Changes to a minibinder against a fungal cupin domain

A tryptophan on one strand of the target, a fungal Cupin 2 conserved barrel domain-containing protein, lay among several side chains of a 63-residue minibinder. All structures were computed, and the effect of each change was inferred from the predicted interface, not measured.

Target: MARREKEEEVRSWGFSHVFTWADGPNAYYSPHTHNGLTTHLILKGQLTIMYPGDDAPEKETFGVGSRIDVDAGRVHEVWIGDGGCTYVIGEK

Starting binder: MEKVYEYPNGTLTIREAELDGEKVLQAKYIAKDKDGKWILYIKILYPDEDYTVEEILRSVLSQ

The two are predicted to dock like this:
């Protein structure tokens, strides 16, 4: 099963809390933070992220196979693609 | 199906989803901390147990 293999891969990167998350089409996450470093490994669909605290913020879109790390306390905003997005989350 | 619960400090959303044919509950709690920063807490819950909304909130906040 590819999901469990990918969860094991994220654990091998050093994340203790690992699980798979599925967002539906066009889900939106307003600017927010996490208390710890998080990683996201895209399994299906697309996810667009922006860091509004950066000097010149730009949206970046990531698809299957991409790893996206977000530092603890870094404000980010997320748009899920039209086909939804499934991704493995690792939390420290 | 999605249910939304409002609390003084934040909003809990509980959504049914399916992963590899398994039914799961996706819990999101977005809340403002004492410094005014928005923090998102997320957790996957498995349906072989009955959960109250309060148990879900406690679980999301405890990691």
């Amino acid at each position: 099963m590819a999901r469990r293999e990918k969860e094991e891969e994220v654990r091998s990167w050093g994340f203790s809390h690992v699980f798979t998350w599925a967002d539906g089409p066009n889900a939106y996450y307003s600017p927010h933070t996490h208390n710890g470093l998080t990683t996201h490994l895209i399994l299906k669909g697309q996810l667009t992220i922006m860091y509004p605290g950066d000097d010149a913020p730009e949206k970046e879109t990531f698809g299957v196979g991409s790893r996206i790390d977000v530092d603890a306390g870094r404000v980010h905003e997320v748009w899920i693609g039209d086909g939804g997005c499934t991704y493995v989350i690792g939390e420290k | 199906m999605e249910k939304v619960y409002e609390y003084p400090n934040g909003t809990l959303t509980i959504r049914e989803a399916e992963l590899d044919g398994e039914k799961v509950l996706q819990a999101k709690y977005i809340a403002k901390d004492k410094d005014g920063k928005w923090i998102l807490y997320i957790k996957i819950l498995y349906p072989d147990e009955d959960y109250t909304v309060e148990e879900i909130l406690r679980s999301v906040l405890s990691q």

That tryptophan, W21, was contacted by binder Q26 and K28 from strand 3 and by I42 and I44 from strand 4. Binder W38, I39 and L40, also in strand 4, ran along the target loop from H32 to N35. Elsewhere, binder D20 and E22 formed salt bridges with R3 in a target helix.

1. Flag on L19E with A27M: a large predicted loss of affinity. Binder L19, in strand 2, had rested on target T20, while binder A27 only grazed W21. The mutant could not be placed reliably. Putting a charge at a packing position may have hurt, but the bulkier methionine could also have contributed.

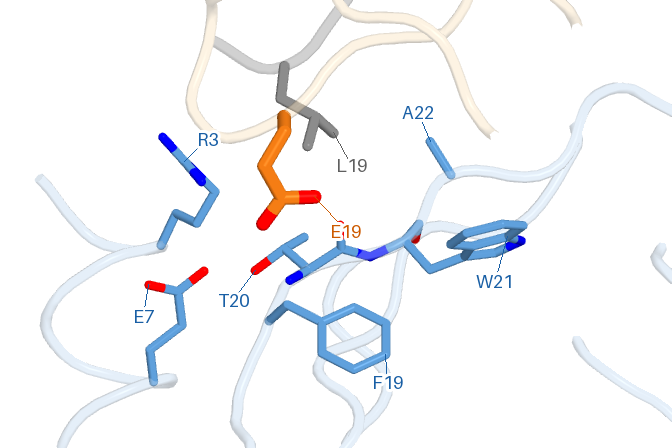
L19E overlaid on the earlier pose, with the old side chain gray, the new one orange, and target residues including R3, T20 and W21 blue. Throughout, dashed lines are the polar contacts of just the one model drawn; the text follows the consensus of the predictions, so the two can differ.

2. Following Q26Y and I39L, the binder was predicted to hold the target far less tightly than the starting design. Binder Q26 had lain against target W21 and hydrogen-bonded to the A22 backbone, and binder I39 had contacted target N35. No dependable pose emerged. A rigid tyrosine ring probably could not reproduce the geometry of the glutamine amide.

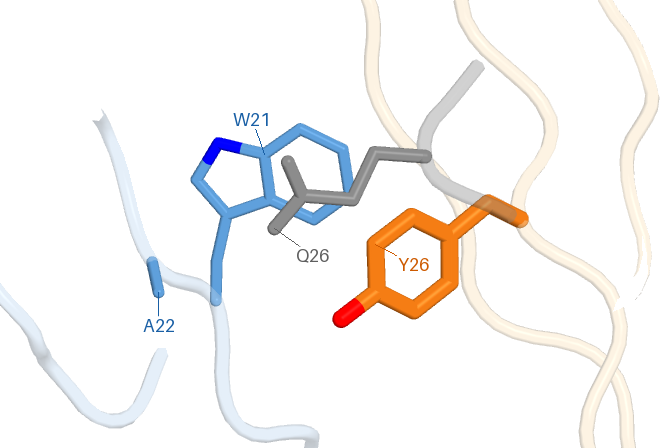
Q26Y beside target W21 and A22.

3. Note on Q26R with I39E: predicted binding went down sharply. The same two positions now carried charges, and the binder's placement was again uncertain. Arginine can donate hydrogen bonds, but it is longer than glutamine and may have fitted poorly beside target W21 and A22.

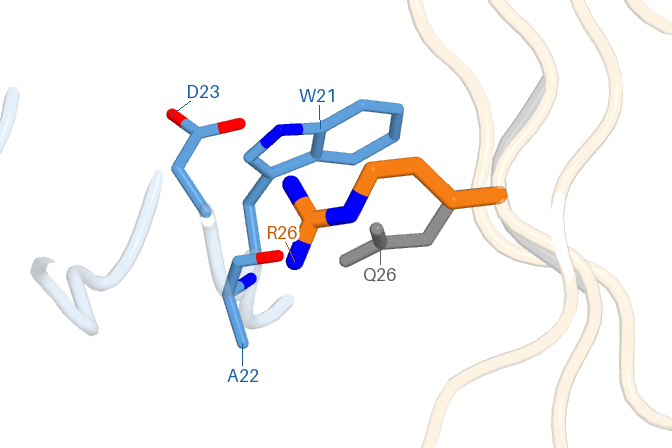
Q26R overlaid on the earlier pose, near target W21, A22 and D23.

4. Against the target, the A27V and I39V mutant was predicted to perform better than the starting design. Binder V27 still only grazed target W21, and the shorter V39 sat lightly by target T33 and N35. Binder I42 gained packing against target I89, perhaps through a small shift, though the valines' own contacts did not explain the improvement. Both changes were carried forward.

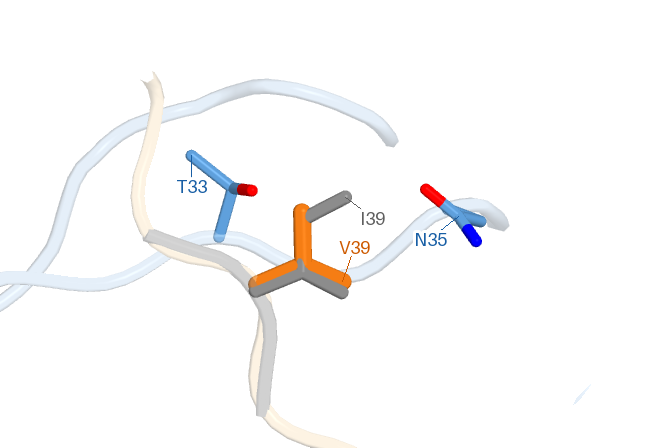
I39V beside target T33 and N35.

5. Taken as a pair, I30E and V39E appeared to disfavor modelled binding strongly. In strand 3, binder E30 lost the isoleucine's faint contact with target S30 and H32, while binder E39 still brushed T33 and N35. Binder K28 also came off target Y29. Two new carboxylates may have been costly near this loop, where neither found a salt bridge.

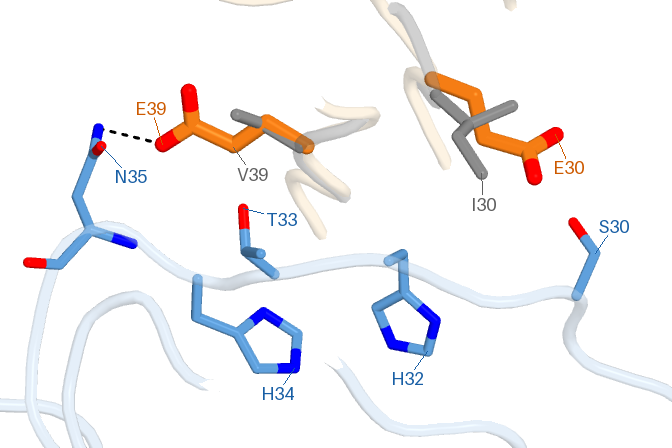
V39E and I30E with target S30 and H32 through N35.

6. Introduced into the binder, D20W and Q26L gave a predicted affinity that was badly compromised. At binder loop position 20, tryptophan traded the salt bridge to target R3 for packing against R3, T20 and L43. Binder L26 stayed on target W21 but had no amide to bond with A22, and binder L19 left target T20. The added nonpolar contact apparently did not repay these losses.

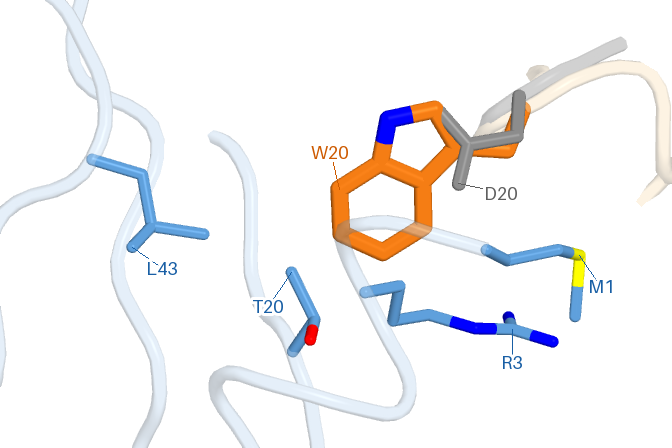
D20W among target M1, R3, T20 and L43.

7. Flag on L19I with Y41K: a predicted gain in affinity. Where leucine had met only target T20, binder I19 reached R3, T20, W21 and A22. Binder position 41 stayed at the fringe of target N35. Isoleucine, branched near the backbone and well suited to strands, offered the likelier explanation, although it was not tested alone. This became the best design so far.

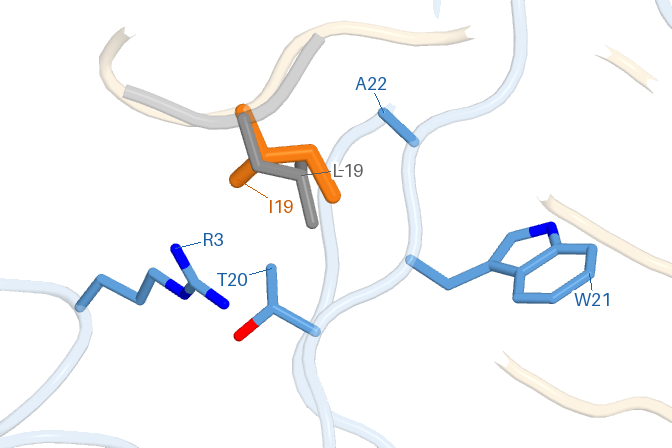
L19I with target R3, T20, W21 and A22.

8. Following A17V and I42R, the binder was expected to bind about as tightly as the best design so far. Binder V17, in strand 2, came just within reach of target A22. Binder R42 kept the isoleucine's packing on target F19 and W21, reached I89 and hydrogen-bonded to Y87. The cost of partly burying a charge may have offset those contacts. Neither change was kept.

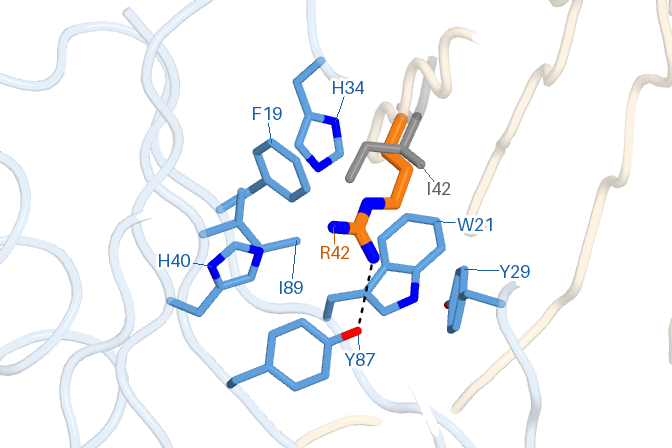
I42R among target residues including F19, W21, Y87 and I89.

9. Note on D20S, K28E and W38Y: computed binding fell steeply. Binder D20 had leaned on target R3, and binder K28 on target W21 and Y29. Binder W38 had covered target H32 while its backbone bonded to T33. The mutant had no trustworthy pose. Reversing the lysine's charge beside two aromatic rings was one plausible cause among three.

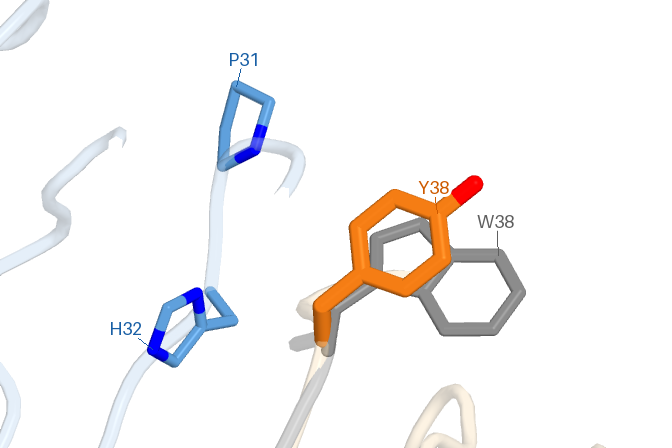
W38Y overlaid on the earlier pose, beside target P31 and H32.

10. Against the target, the L40K and K41R mutant was predicted to perform worse than the best design so far. Binder L40 had nestled among target Y29, H32 and H34, with its backbone hydrogen-bonded to T33 and H34. The binder now docked differently, leaving K40 without a stable partner and placing R41 on target Y29. That aromatic cluster may have suited leucine better than a charged side chain.

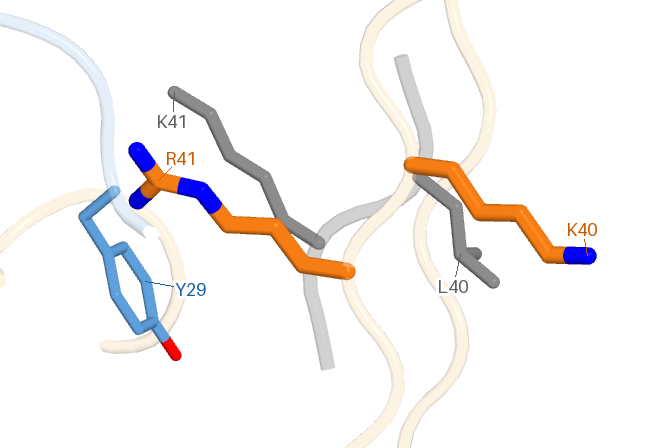
L40K and K41R near target Y29, with the old binder overlaid on the new pose.

11. Taken together, V39I and L40H appeared to weaken predicted binding greatly. Binder H40 still lay against target Y29 and H32 and hydrogen-bonded to H32, but the backbone bonds to T33 and H34 were gone. Binder W38 lost its bonds to target T33 too, and I39 made no lasting contact. The loss probably reflected strand 4 coming unpaired from the target loop.

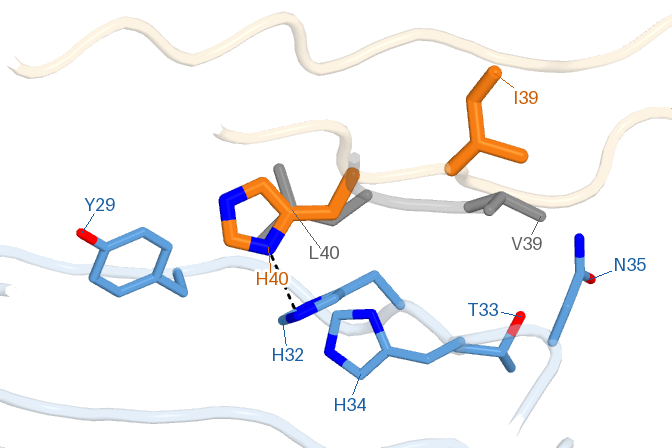
L40H and V39I with target Y29 and H32 through N35.

12. Introduced into the binder, Q26R and L40P left modelled affinity severely reduced. The pose changed, and neither new residue held on to the target. Proline lacks a backbone NH and fits strands poorly, so it may have disrupted pairing with target T33, compounding the loss of the glutamine's bond to target A22.

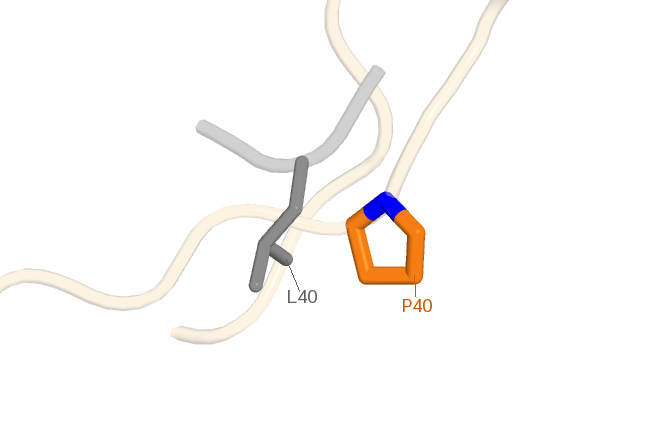
L40P with the old binder overlaid on the new pose and no target residue close enough to draw.

13. Flag on K28R with L40G: a predicted loss of affinity. Binder G40 preserved the backbone bonds to target T33 and H34 but had no side chain to set against Y29, H32 and H34. Binder R28 kept target Y29 and lost W21. New contacts, including salt bridges from binder R15 and D20 to target D23 and R3 respectively, apparently could not replace that aromatic packing.

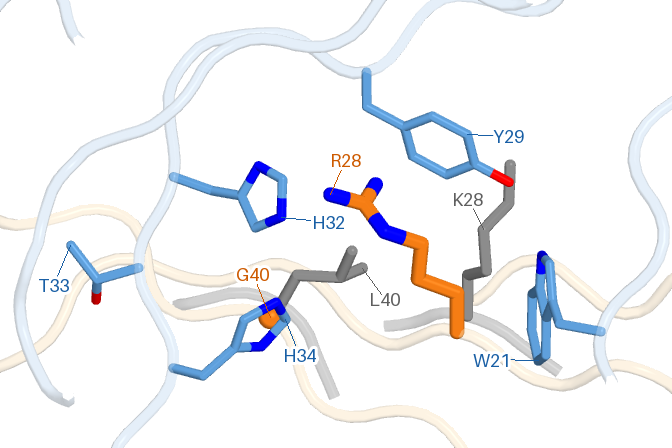
L40G and K28R with target W21, Y29 and H32 through H34.

14. Following R15S and Q26I, the binder was predicted to bind much less tightly. Binder R15, in strand 2, and Q26 had both hydrogen-bonded to the backbone of target A22. Serine is much shorter than arginine, and isoleucine has no polar tip. Neither engaged the target in the altered pose, suggesting that those bonds had helped to position the binder.

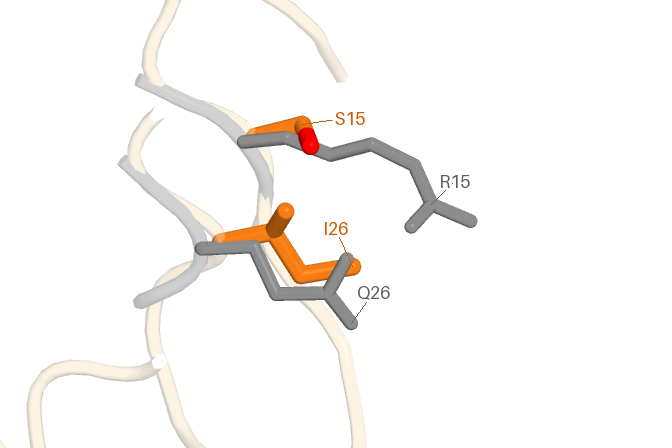
Q26I and R15S with the old binder overlaid on the new pose and no target residue in drawing range.

15. Note on I19E with Q26V: modelled binding went down. The binder settled in another arrangement, where neither E19 nor V26 had a consistent partner. Both earlier side chains had engaged target W21 and A22, so losing nonpolar packing and a hydrogen bond together may have released that strand.

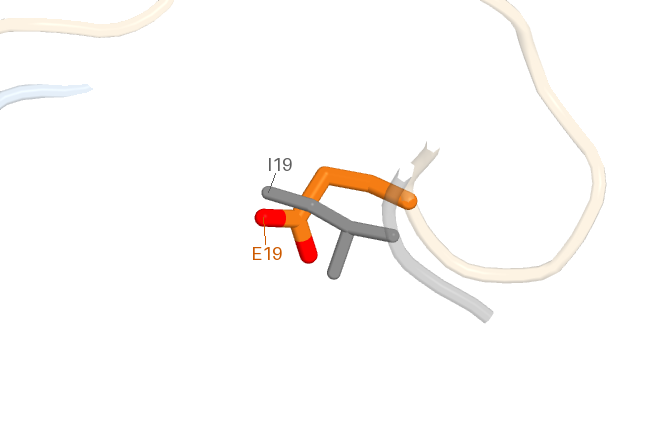
I19E with the old binder overlaid on the new pose and no target residue near enough to show.

16. Against the target, the I19Y and V27W mutant was predicted to fare far worse than the best design so far. Binder Y19 contacted target T20 and A22 and bonded to the T20 backbone, but gave up R3 and W21. Binder D20 also slipped off target R3. Despite its size, binder W27 only skimmed target W21. Either large ring may have disturbed the fit.

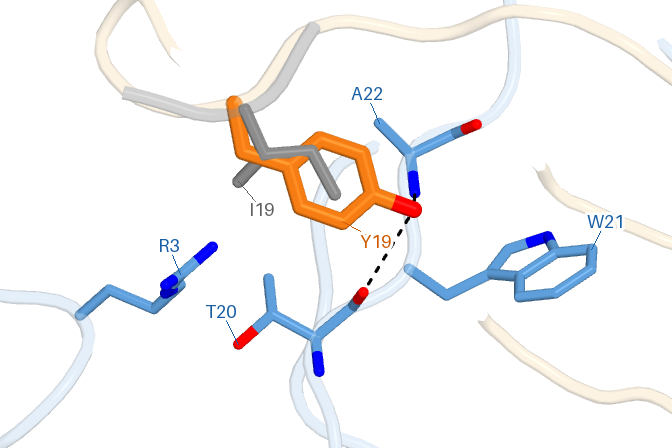
I19Y with target R3, T20, W21 and A22.

17. Taken as a pair, I19L and Q26L appeared strongly unfavorable for computed binding. Binder L19 retained only target R3 and T20, and binder L26 again met W21 without bonding to A22. Binder I44 left target W21, and the salt bridge to target R3 passed from binder E22 to D20. New hydrogen bonds to target Y29 and R3 did not seem to compensate.

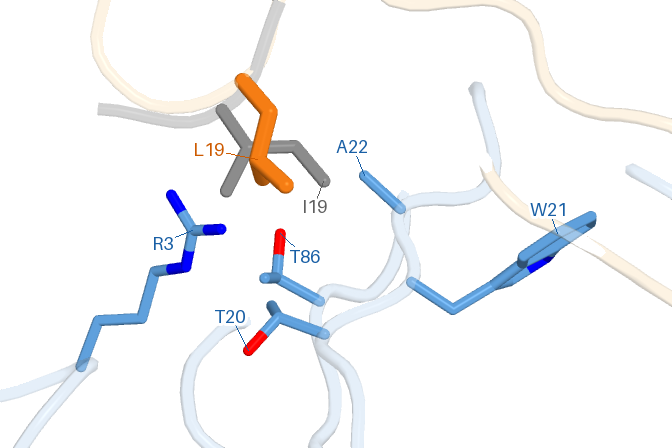
I19L with target R3, T20, W21, A22 and T86.

18. Introduced into the binder, I14V, I42R and K43I gave an improved predicted affinity. Binder R42 again lay across target F19, W21 and I89 and bonded to Y87. Binder V14, in strand 2, stayed off the interface, and I43 only brushed target H17 and W21. Binder Q63 gained packing on target H17, while binder K28 lost Y29. Since I42R had made little difference alongside A17V, its companions may have mattered, though the contacts did not show how. All three changes were kept.

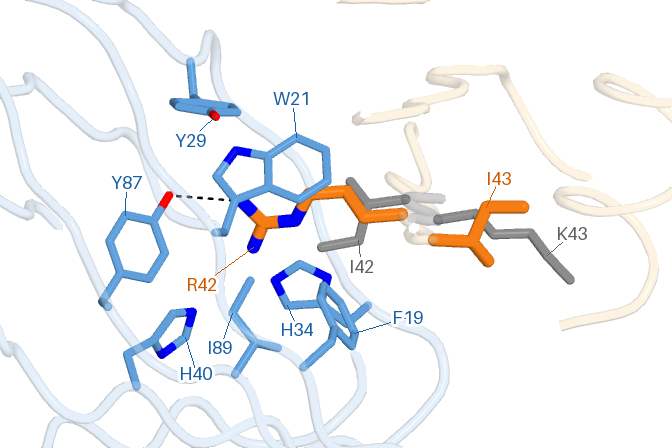
I42R and K43I among target residues including F19, W21, Y87 and I89.

19. Flag on D20S with V39N: little predicted change in affinity. Binder N39 hydrogen-bonded to target T33 and N35, which valine had scarcely reached, and binder K37 gained contact with target T33 and V75. Binder S20 had only a slight hold on target R3, although the I19 backbone now bonded to it. Gains and losses may have cancelled, and the changes were not kept.

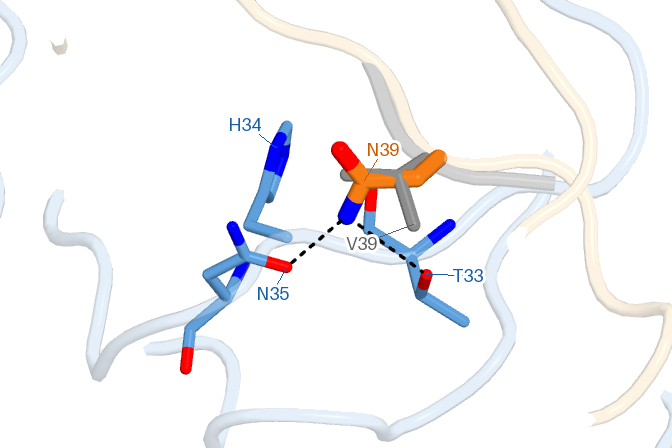
V39N beside target T33, H34 and N35.

The best design overall was mutant 18, carrying I14V, L19I, A27V, I39V, Y41K, I42R and K43I. Its interface was modelled with confidence, and its predicted binding was far better than that of the starting design.

Final binder: MEKVYEYPNGTLTVREAEIDGEKVLQVKYIAKDKDGKWVLKRIILYPDEDYTVEEILRSVLSQ

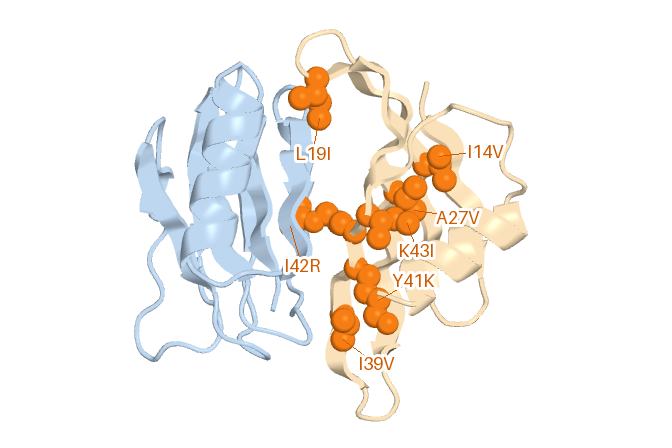
The final complex, with the target pale blue, the binder pale orange and side chains that differ from the start as orange spheres.

The predictions favored a binder that covered target W21 and its aromatic neighbors while hydrogen-bonding to the nearby backbone. Along target F19 to A22, that meant isoleucine at binder position 19, hydrogen-bond donors at R15 and Q26, the long lysine chain at 28 and nonpolar I44. Binder position 42 accepted isoleucine or arginine, the latter also reaching target Y87. At the target's H32 to N35 loop, the favored binder residues were W38 and L40, which combined backbone bonds with packing on rings, with a compact valine or asparagine between them. Acidic binder E22 supplied the salt bridge to target R3.

The predictions disfavored every mutant that replaced binder Q26, K28 or L40, put glutamate at 19, 30 or 39, or placed large rings at 19, 20 or 27. Because changes always came in groups, these preferences were inferences about individual positions. Extra contacts elsewhere did not rescue predicted binding once the glutamine's bond to target A22 or the leucine's fit against the loop was lost.